# Antibody variants against glycine cleavage system H protein

Target, glycine cleavage system H protein: MTQVPDNLKYNRTHEWTRLEDDGTLTIGITDHAQSELGDLVFVETPTVGRHYDAEEACAVVESVKAASDIYAPVGGEVIEANSELQDSPELVNTDPYGEGWIMRIRPDDSDDLEQLLDPEDYQDLVADEE

Starting antibody Fv, each chain numbered sequentially: VH: QVQLQESGPGLVKPSETLSLTCTVSGFKLSVYEAHWVRQAPGKGLEWLGVIDGDGNTNYNTPFTSRLTISVDTSKNQFSLKLSSVTAADTAVYYCARDIGYYLDHWGQGTLVTVSS VL: EIVLTQSPDFQSVTPKEKVTITCRASQSVDKRLHWYQQKPDQSPKLLIKHATSLLSGIPSRFSGSGSGTDFTLTINSLEAEDAATYYCQQGYELPWTFGQGTKLEIK

Computed backbone of the complex, before any changes:
Amino acid sequence: MTQVPDNLKYNRTHEWTRLEDDGTLTIGITDHAQSELGDLVFVETPTVGRHYDAEEACAVVESVKAASDIYAPVGGEVIEANSELQDSPELVNTDPYGEGWIMRIRPDDSDDLEQLLDPEDYQDLVADEE
Amino acid sequence: QVQLQESGPGLVKPSETLSLTCTVSGFKLSVYEAHWVRQAPGKGLEWLGVIDGDGNTNYNTPFTSRLTISVDTSKNQFSLKLSSVTAADTAVYYCARDIGYYLDHWGQGTLVTVSS
Amino acid sequence: EIVLTQSPDFQSVTPKEKVTITCRASQSVDKRLHWYQQKPDQSPKLLIKHATSLLSGIPSRFSGSGSGTDFTLTINSLEAEDAATYYCQQGYELPWTFGQGTKLEIK
Repeated sequence: MTQVPDNLKYNRTHEWTRLEDDGTLTIGITDHAQSELGDLVFVETPTVGRHYDAEEACAVVESVKAASDIYAPVGGEVIEANSELQDSPELVNTDPYGEGWIMRIRPDDSDDLEQLLDPEDYQDLVADEE
Repeated sequence: QVQLQESGPGLVKPSETLSLTCTVSGFKLSVYEAHWVRQAPGKGLEWLGVIDGDGNTNYNTPFTSRLTISVDTSKNQFSLKLSSVTAADTAVYYCARDIGYYLDHWGQGTLVTVSS
Repeated sequence: EIVLTQSPDFQSVTPKEKVTITCRASQSVDKRLHWYQQKPDQSPKLLIKHATSLLSGIPSRFSGSGSGTDFTLTINSLEAEDAATYYCQQGYELPWTFGQGTKLEIK
């Protein structure tokens, strides 16, 4: 069963974004994305301190089946990367919306978040792909 | 920020081909689908067709023999060609982004007049 | 092809009054019915997606309701800037279609 939390924003490339109280964004891949990839064996997190443009590839997840790029949902500077994924990439599979987070960014413009998919948009996307 | 901009000749002679380009920024055509919509002066909106990042198209039925939509994802541009135009093809032509089966951002539109 | 029929075609309205615009689909479109506002010489602007979901930055006096075949756009307490043409659009199946439009004028 694919979970789509109501409090997040989404991309068509299957990233989720949570707006934090301090205006920063936490980002990971969706339950749908981790299910399609299968068990992850490697996560390459983005470079902390580097700026990425919207839709720029900034991280990589790798399963036994495939490797997939992770794209920045909006332009911004990476302020933190989940260091636990070096030793425990399976957290992305078991807790994609919690401990499986991948990166945090400070967005260039907080209004850019309004241009992302809301949960209903993403539910439609996933339903049509199944 | 998401932007789309139409460009092309504003005047086309009957029986010739109408050709427009839409240049996009703030998103990638390899990820999002893009549409052409037109509006004759004083009339409603008419959907023309859609293209995805792989170049797959779907056209509104009346236009299947005359319409070609193409995409160049490396330039973040997509185009419209409408052959054998008549005065009935005089309209404002819009390009727009498809995010979730609706058009969330539109270009400003470009008027194309078909006149001898 | 799914035909969308709007009502009324045009309406002259006094500021502060409530305005209701309907859109009827010739077959069910579930909730894939969206509303656009178009002011003179401007591009259409998306107001409401998925029948009921108001986009950020759109005044709260706008609301949408319905599912299936019958949909309504409501403007509570009309303002002068709301004078425009309103279109519904279905995204349920290709070809996408628009309603014929509803033009609102201020008395």

All structures and binding outcomes here are computed predictions, not measurements.

## Variant 1

Q: Do heavy Tyr32Asn, heavy Gly100Tyr and light Lys49Asn together damage binding?

A: They do; predicted binding suffers badly. Originally, heavy Tyr32 rests against target Arg12, heavy Gly100 grazes it, and light Lys49 forms salt bridges with target Asp118 and Asp121. The variant cannot be placed reliably, so its contacts offer no explanation. The start remains the working design.

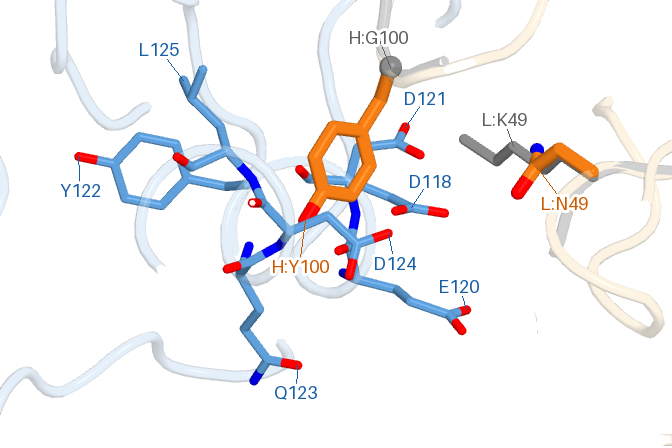
Heavy Gly100Tyr and light Lys49Asn, laid onto the earlier pose near target Asp118, Asp121 and Leu125, with old side chains gray, new ones orange and target residues blue. In every panel, a dashed line is a polar contact in that particular model; the text follows the consensus of the predictions, so the two can differ.

## Variant 2

Q: Can I order heavy Gly100Ala with heavy Tyr101Phe without losing binding?

A: Yes, binding is expected to improve greatly. Heavy Ala100 adds packing against target Asp121 and Leu125. Heavy Phe101 loses tyrosine's hydrogen bond to target Asp128, still lies against Asp124 and Asp128, and reaches Leu125. Covering that nonpolar leucine plausibly helps. Both changes join the working design.

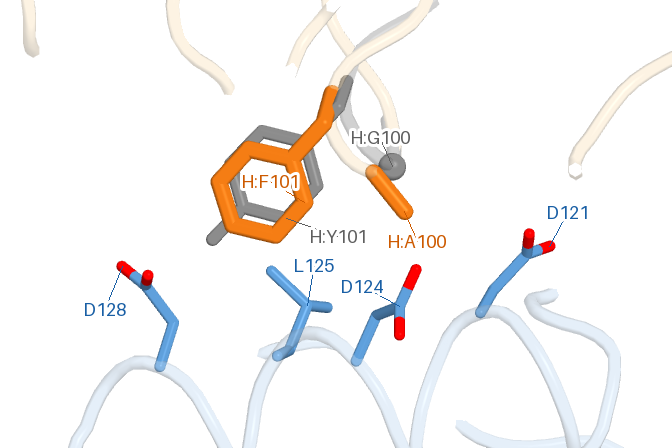
Heavy Gly100Ala and Tyr101Phe beside target Asp121, Asp124, Leu125 and Asp128.

## Variant 3

Q: Any binding benefit from heavy Phe101Arg?

A: No predicted benefit, no harm. Arginine forms salt bridges with target Asp124 and Asp128, but heavy positions 100 and 101 both lose their packing against target Leu125. These effects may cancel. Phenylalanine stays.

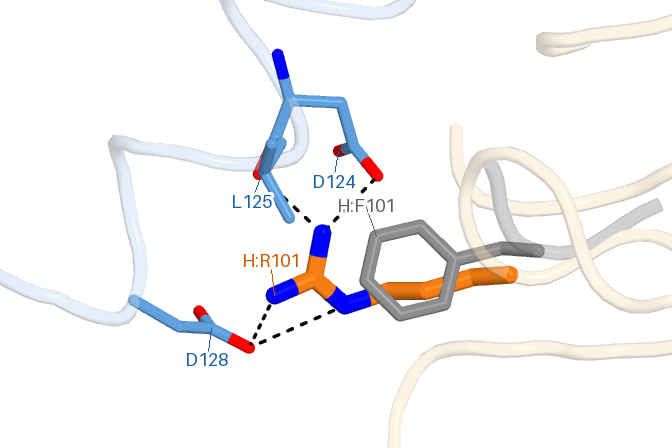
Heavy Phe101Arg beside target Asp124, Leu125 and Asp128.

## Variant 4

Q: Do heavy Phe27Trp, heavy Asp104Asn and light Lys49Arg harm binding?

A: They do; modelled binding suffers. Heavy position 27 still skims target Glu55, light Arg49 preserves the bridges to target Asp118 and Asp121, and heavy position 104 loses only a faint contact with target Gln115. The contacts leave the decline unexplained, and the changes are dropped.

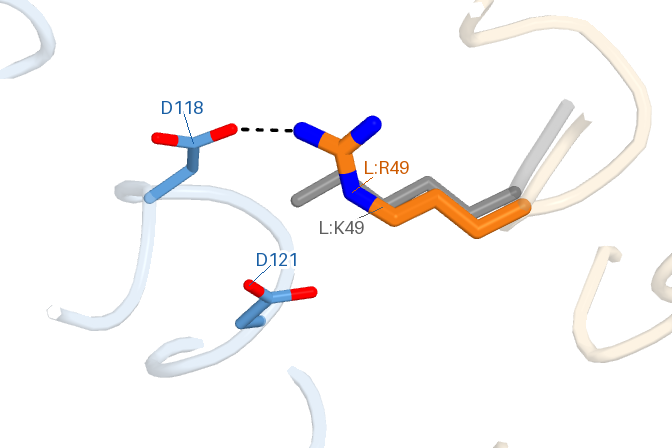
Light Lys49Arg beside target Asp118 and Asp121.

## Variant 5

Q: Can I order heavy Ile99Lys without worrying about binding?

A: Yes, binding is predicted to improve. Lysine retains the backbone hydrogen bond to target Arg12 and the packing against Leu117, and adds hydrogen bonds to the backbone of target Glu114, Gln115 and Leu116. Its amine can donate to carbonyl oxygens, which isoleucine's side chain cannot, probably explaining the gain. The change is kept.

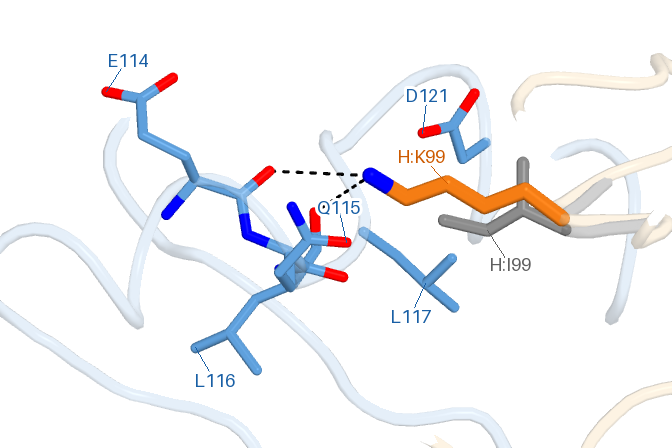
Heavy Ile99Lys beside target Glu114, Gln115, Leu116 and Leu117.

## Variant 6

Q: Any benefit from combining heavy Lys28Phe, Val31Tyr and Lys99Ile?

A: None; they are a large predicted liability. Heavy Phe28 touches target Ala54 and Glu55 but loses the hydrogen bond to Glu55's backbone. Heavy Tyr31 shifts packing from target Arg12 to Thr13. Heavy Ile99 undoes the previous gain, probably causing part of the drop. None is kept.

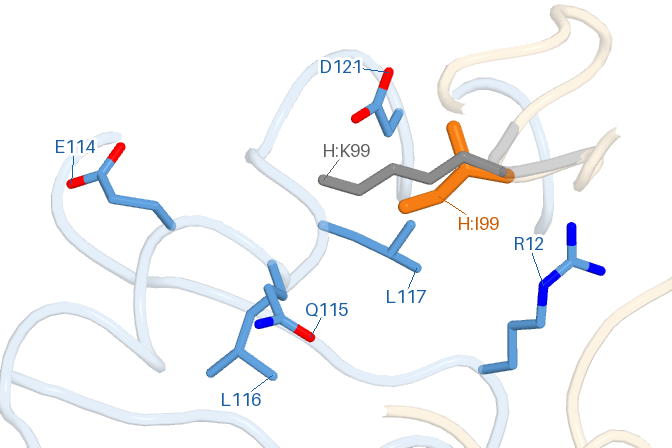
Heavy Lys99Ile beside target Arg12, Glu114, Gln115, Leu116 and Leu117.

## Variant 7

Q: Does heavy Val31Asp damage binding?

A: It does; predicted binding weakens. Valine sits against target Arg12 and Glu55, with a backbone hydrogen bond to Arg12. Aspartate loses these contacts and brings negative charge near Glu55, suggesting repulsion. Valine stays.

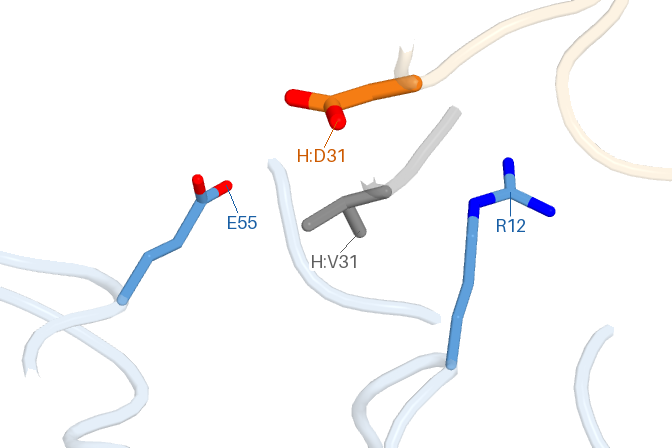
Heavy Val31Asp beside target Arg12 and Glu55.

## Variant 8

Q: Can I order heavy Val31Gln with heavy Tyr102Asn and keep binding?

A: No, binding is expected to drop sharply. Heavy Gln31 keeps most of valine's contacts, but heavy Asn102 loses tyrosine's hydrogen bond and packing with target Asp121. That loss is the likelier cause, though it is not isolated. Neither change is kept.

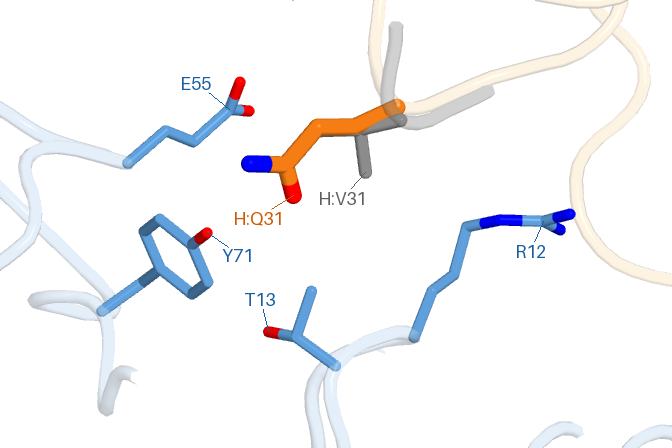
Heavy Val31Gln beside target Arg12, Thr13, Glu55 and Tyr71.

## Variant 9

Q: Any binding benefit from heavy Phe27Lys, Tyr32Ser and Tyr102Ile?

A: None; predicted binding is far worse. The changes remove aromatic rings that met target Glu55 (faintly), Arg12 and Asp121, respectively. Without a dependable model of the new complex, blame cannot be assigned. The working design stands.

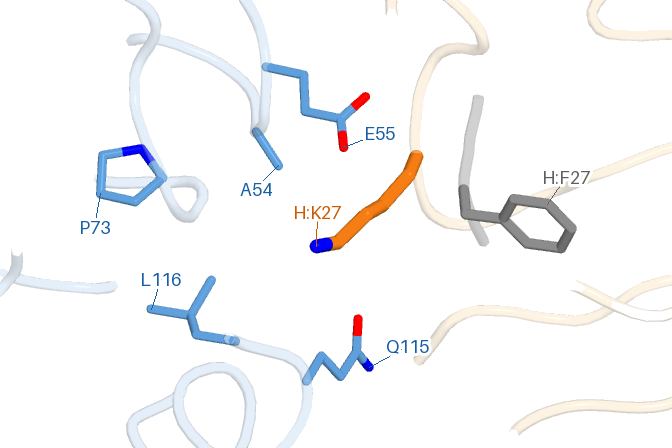
Heavy Phe27Lys beside target Ala54, Glu55 and Gln115.

## Variant 10

Q: Does light Lys31Asn hurt binding?

A: It doesn't; computed binding is stable. Asparagine hydrogen-bonds to target Glu120, which lysine only brushed, while light Ser53 loses its bond to that residue. The trade appears even, and lysine stays.

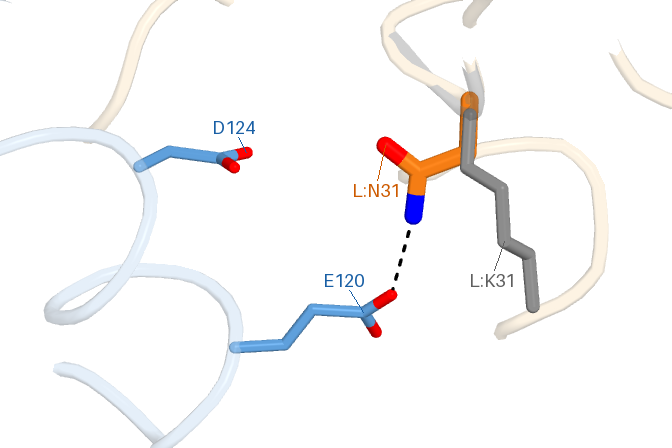
Light Lys31Asn beside target Glu120 and Asp124.

## Variant 11

Q: Can I order heavy Arg97Gln without losing binding?

A: Yes, binding is expected to hold steady. Arginine's hydrogen bond to target Gln115 disappears, but heavy Lys99 settles against that residue, perhaps compensating. The working design retains arginine.

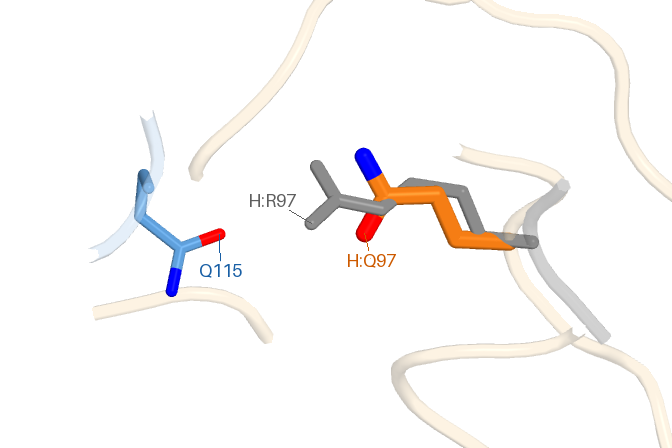
Heavy Arg97Gln beside target Gln115.

## Variant 12

Q: Any benefit from heavy Tyr32Asn, heavy His105Tyr and light His50Asn?

A: Yes, a predicted benefit. Heavy Asn32 trades packing against target Arg12 for a hydrogen bond to Glu55. Heavy Tyr105 lies against and hydrogen-bonds to target Gln115, which histidine hardly reached. Light Asn50 replaces contacts with target Glu120, Asp121 and Asp124 with a hydrogen bond to Asp121.

Nearby, heavy Val31 gains packing against target Thr13 and Tyr71, and heavy Asp98 takes over its backbone bond to target Arg12. Better polar pairing may explain the gain, though no change earns individual credit. All three are kept.

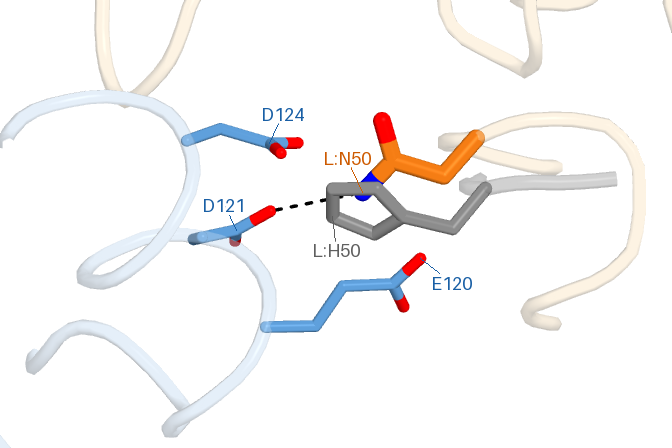
Light His50Asn beside target Glu120, Asp121 and Asp124.

## Variant 13

Q: Do heavy Tyr105Asn and light Arg32Asn damage binding?

A: They don't; predicted binding is stable. Heavy position 105 lets go of target Gln115, and light position 32 of target Asp124 and Asp128. New packing, by heavy Lys99 against target Gln115 and light Asn50 against target Glu120, may offset this. Neither change is adopted.

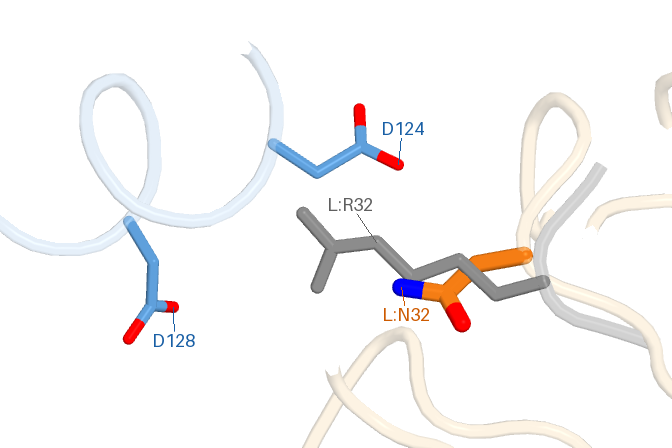
Light Arg32Asn beside target Asp124 and Asp128.

## Variant 14

Q: Can I order heavy Val31Phe, heavy Tyr102Lys and light Ser53His without sacrificing binding?

A: No, modelled binding falls steeply. Heavy Phe31 keeps valine's partners, and light His53 loses a marginal contact with target Glu120. Heavy Lys102 swaps tyrosine's packing and hydrogen bond for a salt bridge to target Asp121, while heavy Asp98 and Lys99 lose their backbone bonds to target Arg12. The heavy CDR3 loop may sit less well. The changes are dropped.

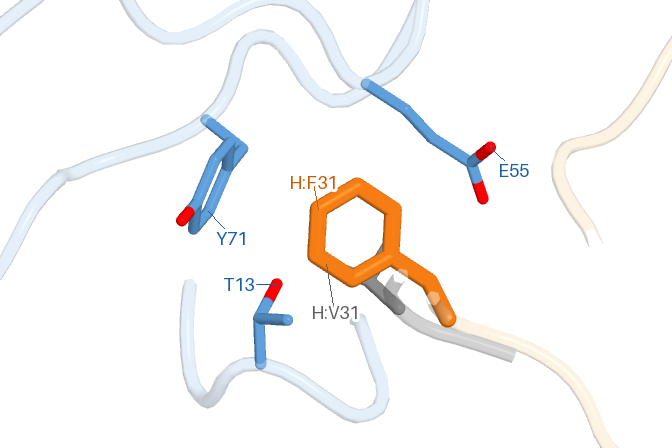
Heavy Val31Phe beside target Thr13, Glu55 and Tyr71.

## Variant 15

Q: Any binding benefit from light Arg32Tyr?

A: Neither benefit nor harm is predicted. Tyrosine gives up the salt bridge to target Asp128 but rests against and hydrogen-bonds to Asp124. Light Lys31 gains bridges to target Glu120 and Asp124, possibly balancing the loss. Arginine stays.

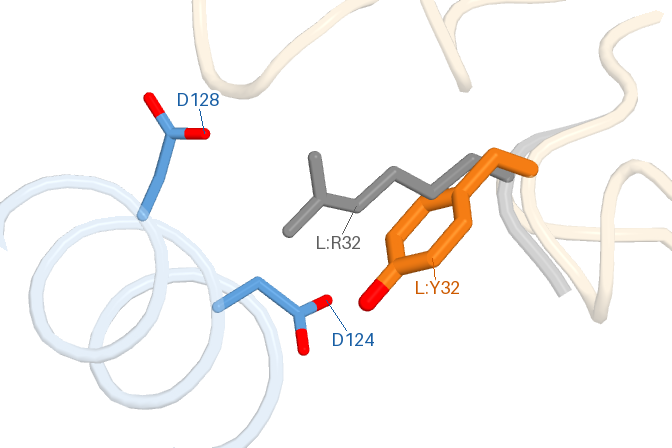
Light Arg32Tyr beside target Asp124 and Asp128.

## Variant 16

Q: Do heavy Tyr102Lys and light Arg32His impair binding?

A: They do; predicted binding suffers. Light His32 touches target Asp124 without arginine's polar bonds. Heavy Lys102 again bridges to target Asp121, and the backbone bonds to target Arg12 again vanish. Since other replacements of light Arg32 are tolerated, losing heavy Tyr102 is the likelier cause. Neither change is kept.

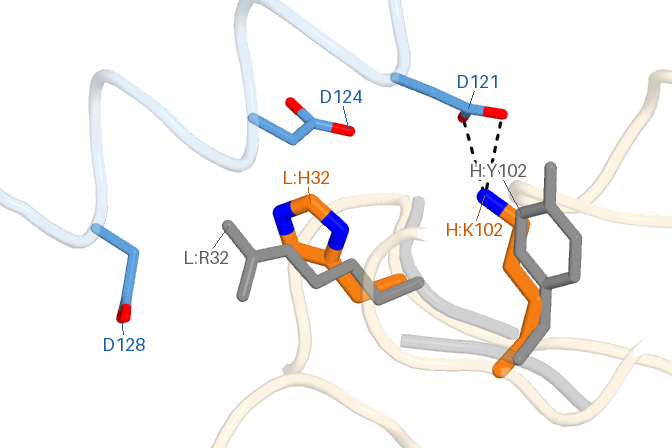
Light Arg32His and heavy Tyr102Lys beside target Asp121, Asp124 and Asp128.

## What the predictions favor

Variant 12 is the best overall, with predicted binding far better than the start's. It carries heavy Tyr32Asn, Ile99Lys, Gly100Ala, Tyr101Phe and His105Tyr, plus light His50Asn.

Final design: VH: QVQLQESGPGLVKPSETLSLTCTVSGFKLSVNEAHWVRQAPGKGLEWLGVIDGDGNTNYNTPFTSRLTISVDTSKNQFSLKLSSVTAADTAVYYCARDKAFYLDYWGQGTLVTVSS VL: EIVLTQSPDFQSVTPKEKVTITCRASQSVDKRLHWYQQKPDQSPKLLIKNATSLLSGIPSRFSGSGSGTDFTLTINSLEAEDAATYYCQQGYELPWTFGQGTKLEIK

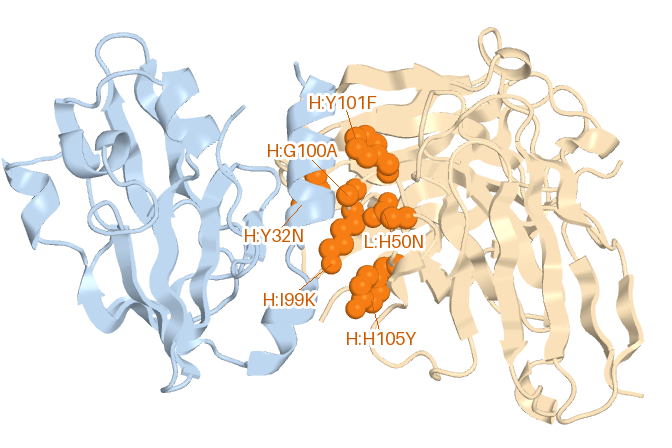
The final complex, with the target pale blue, the binder pale orange and side chains differing from the start as orange spheres.

The predictions favor an interface centered on heavy CDR3: lysine at 99 to bond with the target backbone, small nonpolar alanine at 100 and aromatic phenylalanine at 101 against target Leu125, and tyrosine at 102 against target Asp121. Around this core, light Lys49 supplies positive charge for target Asp118 and Asp121, heavy Val31 supplies uncharged packing, and heavy Asn32, heavy Tyr105 and light Asn50 are favored as a hydrogen-bonding group. Heavy positions 97 and 105 and light positions 31 and 32 appear more forgiving.

The models argue against negative charge at heavy position 31 and against replacing heavy Tyr102, although the latter is never tested alone. Acidic as this site is, trading ring packing for salt bridges brings no predicted gain.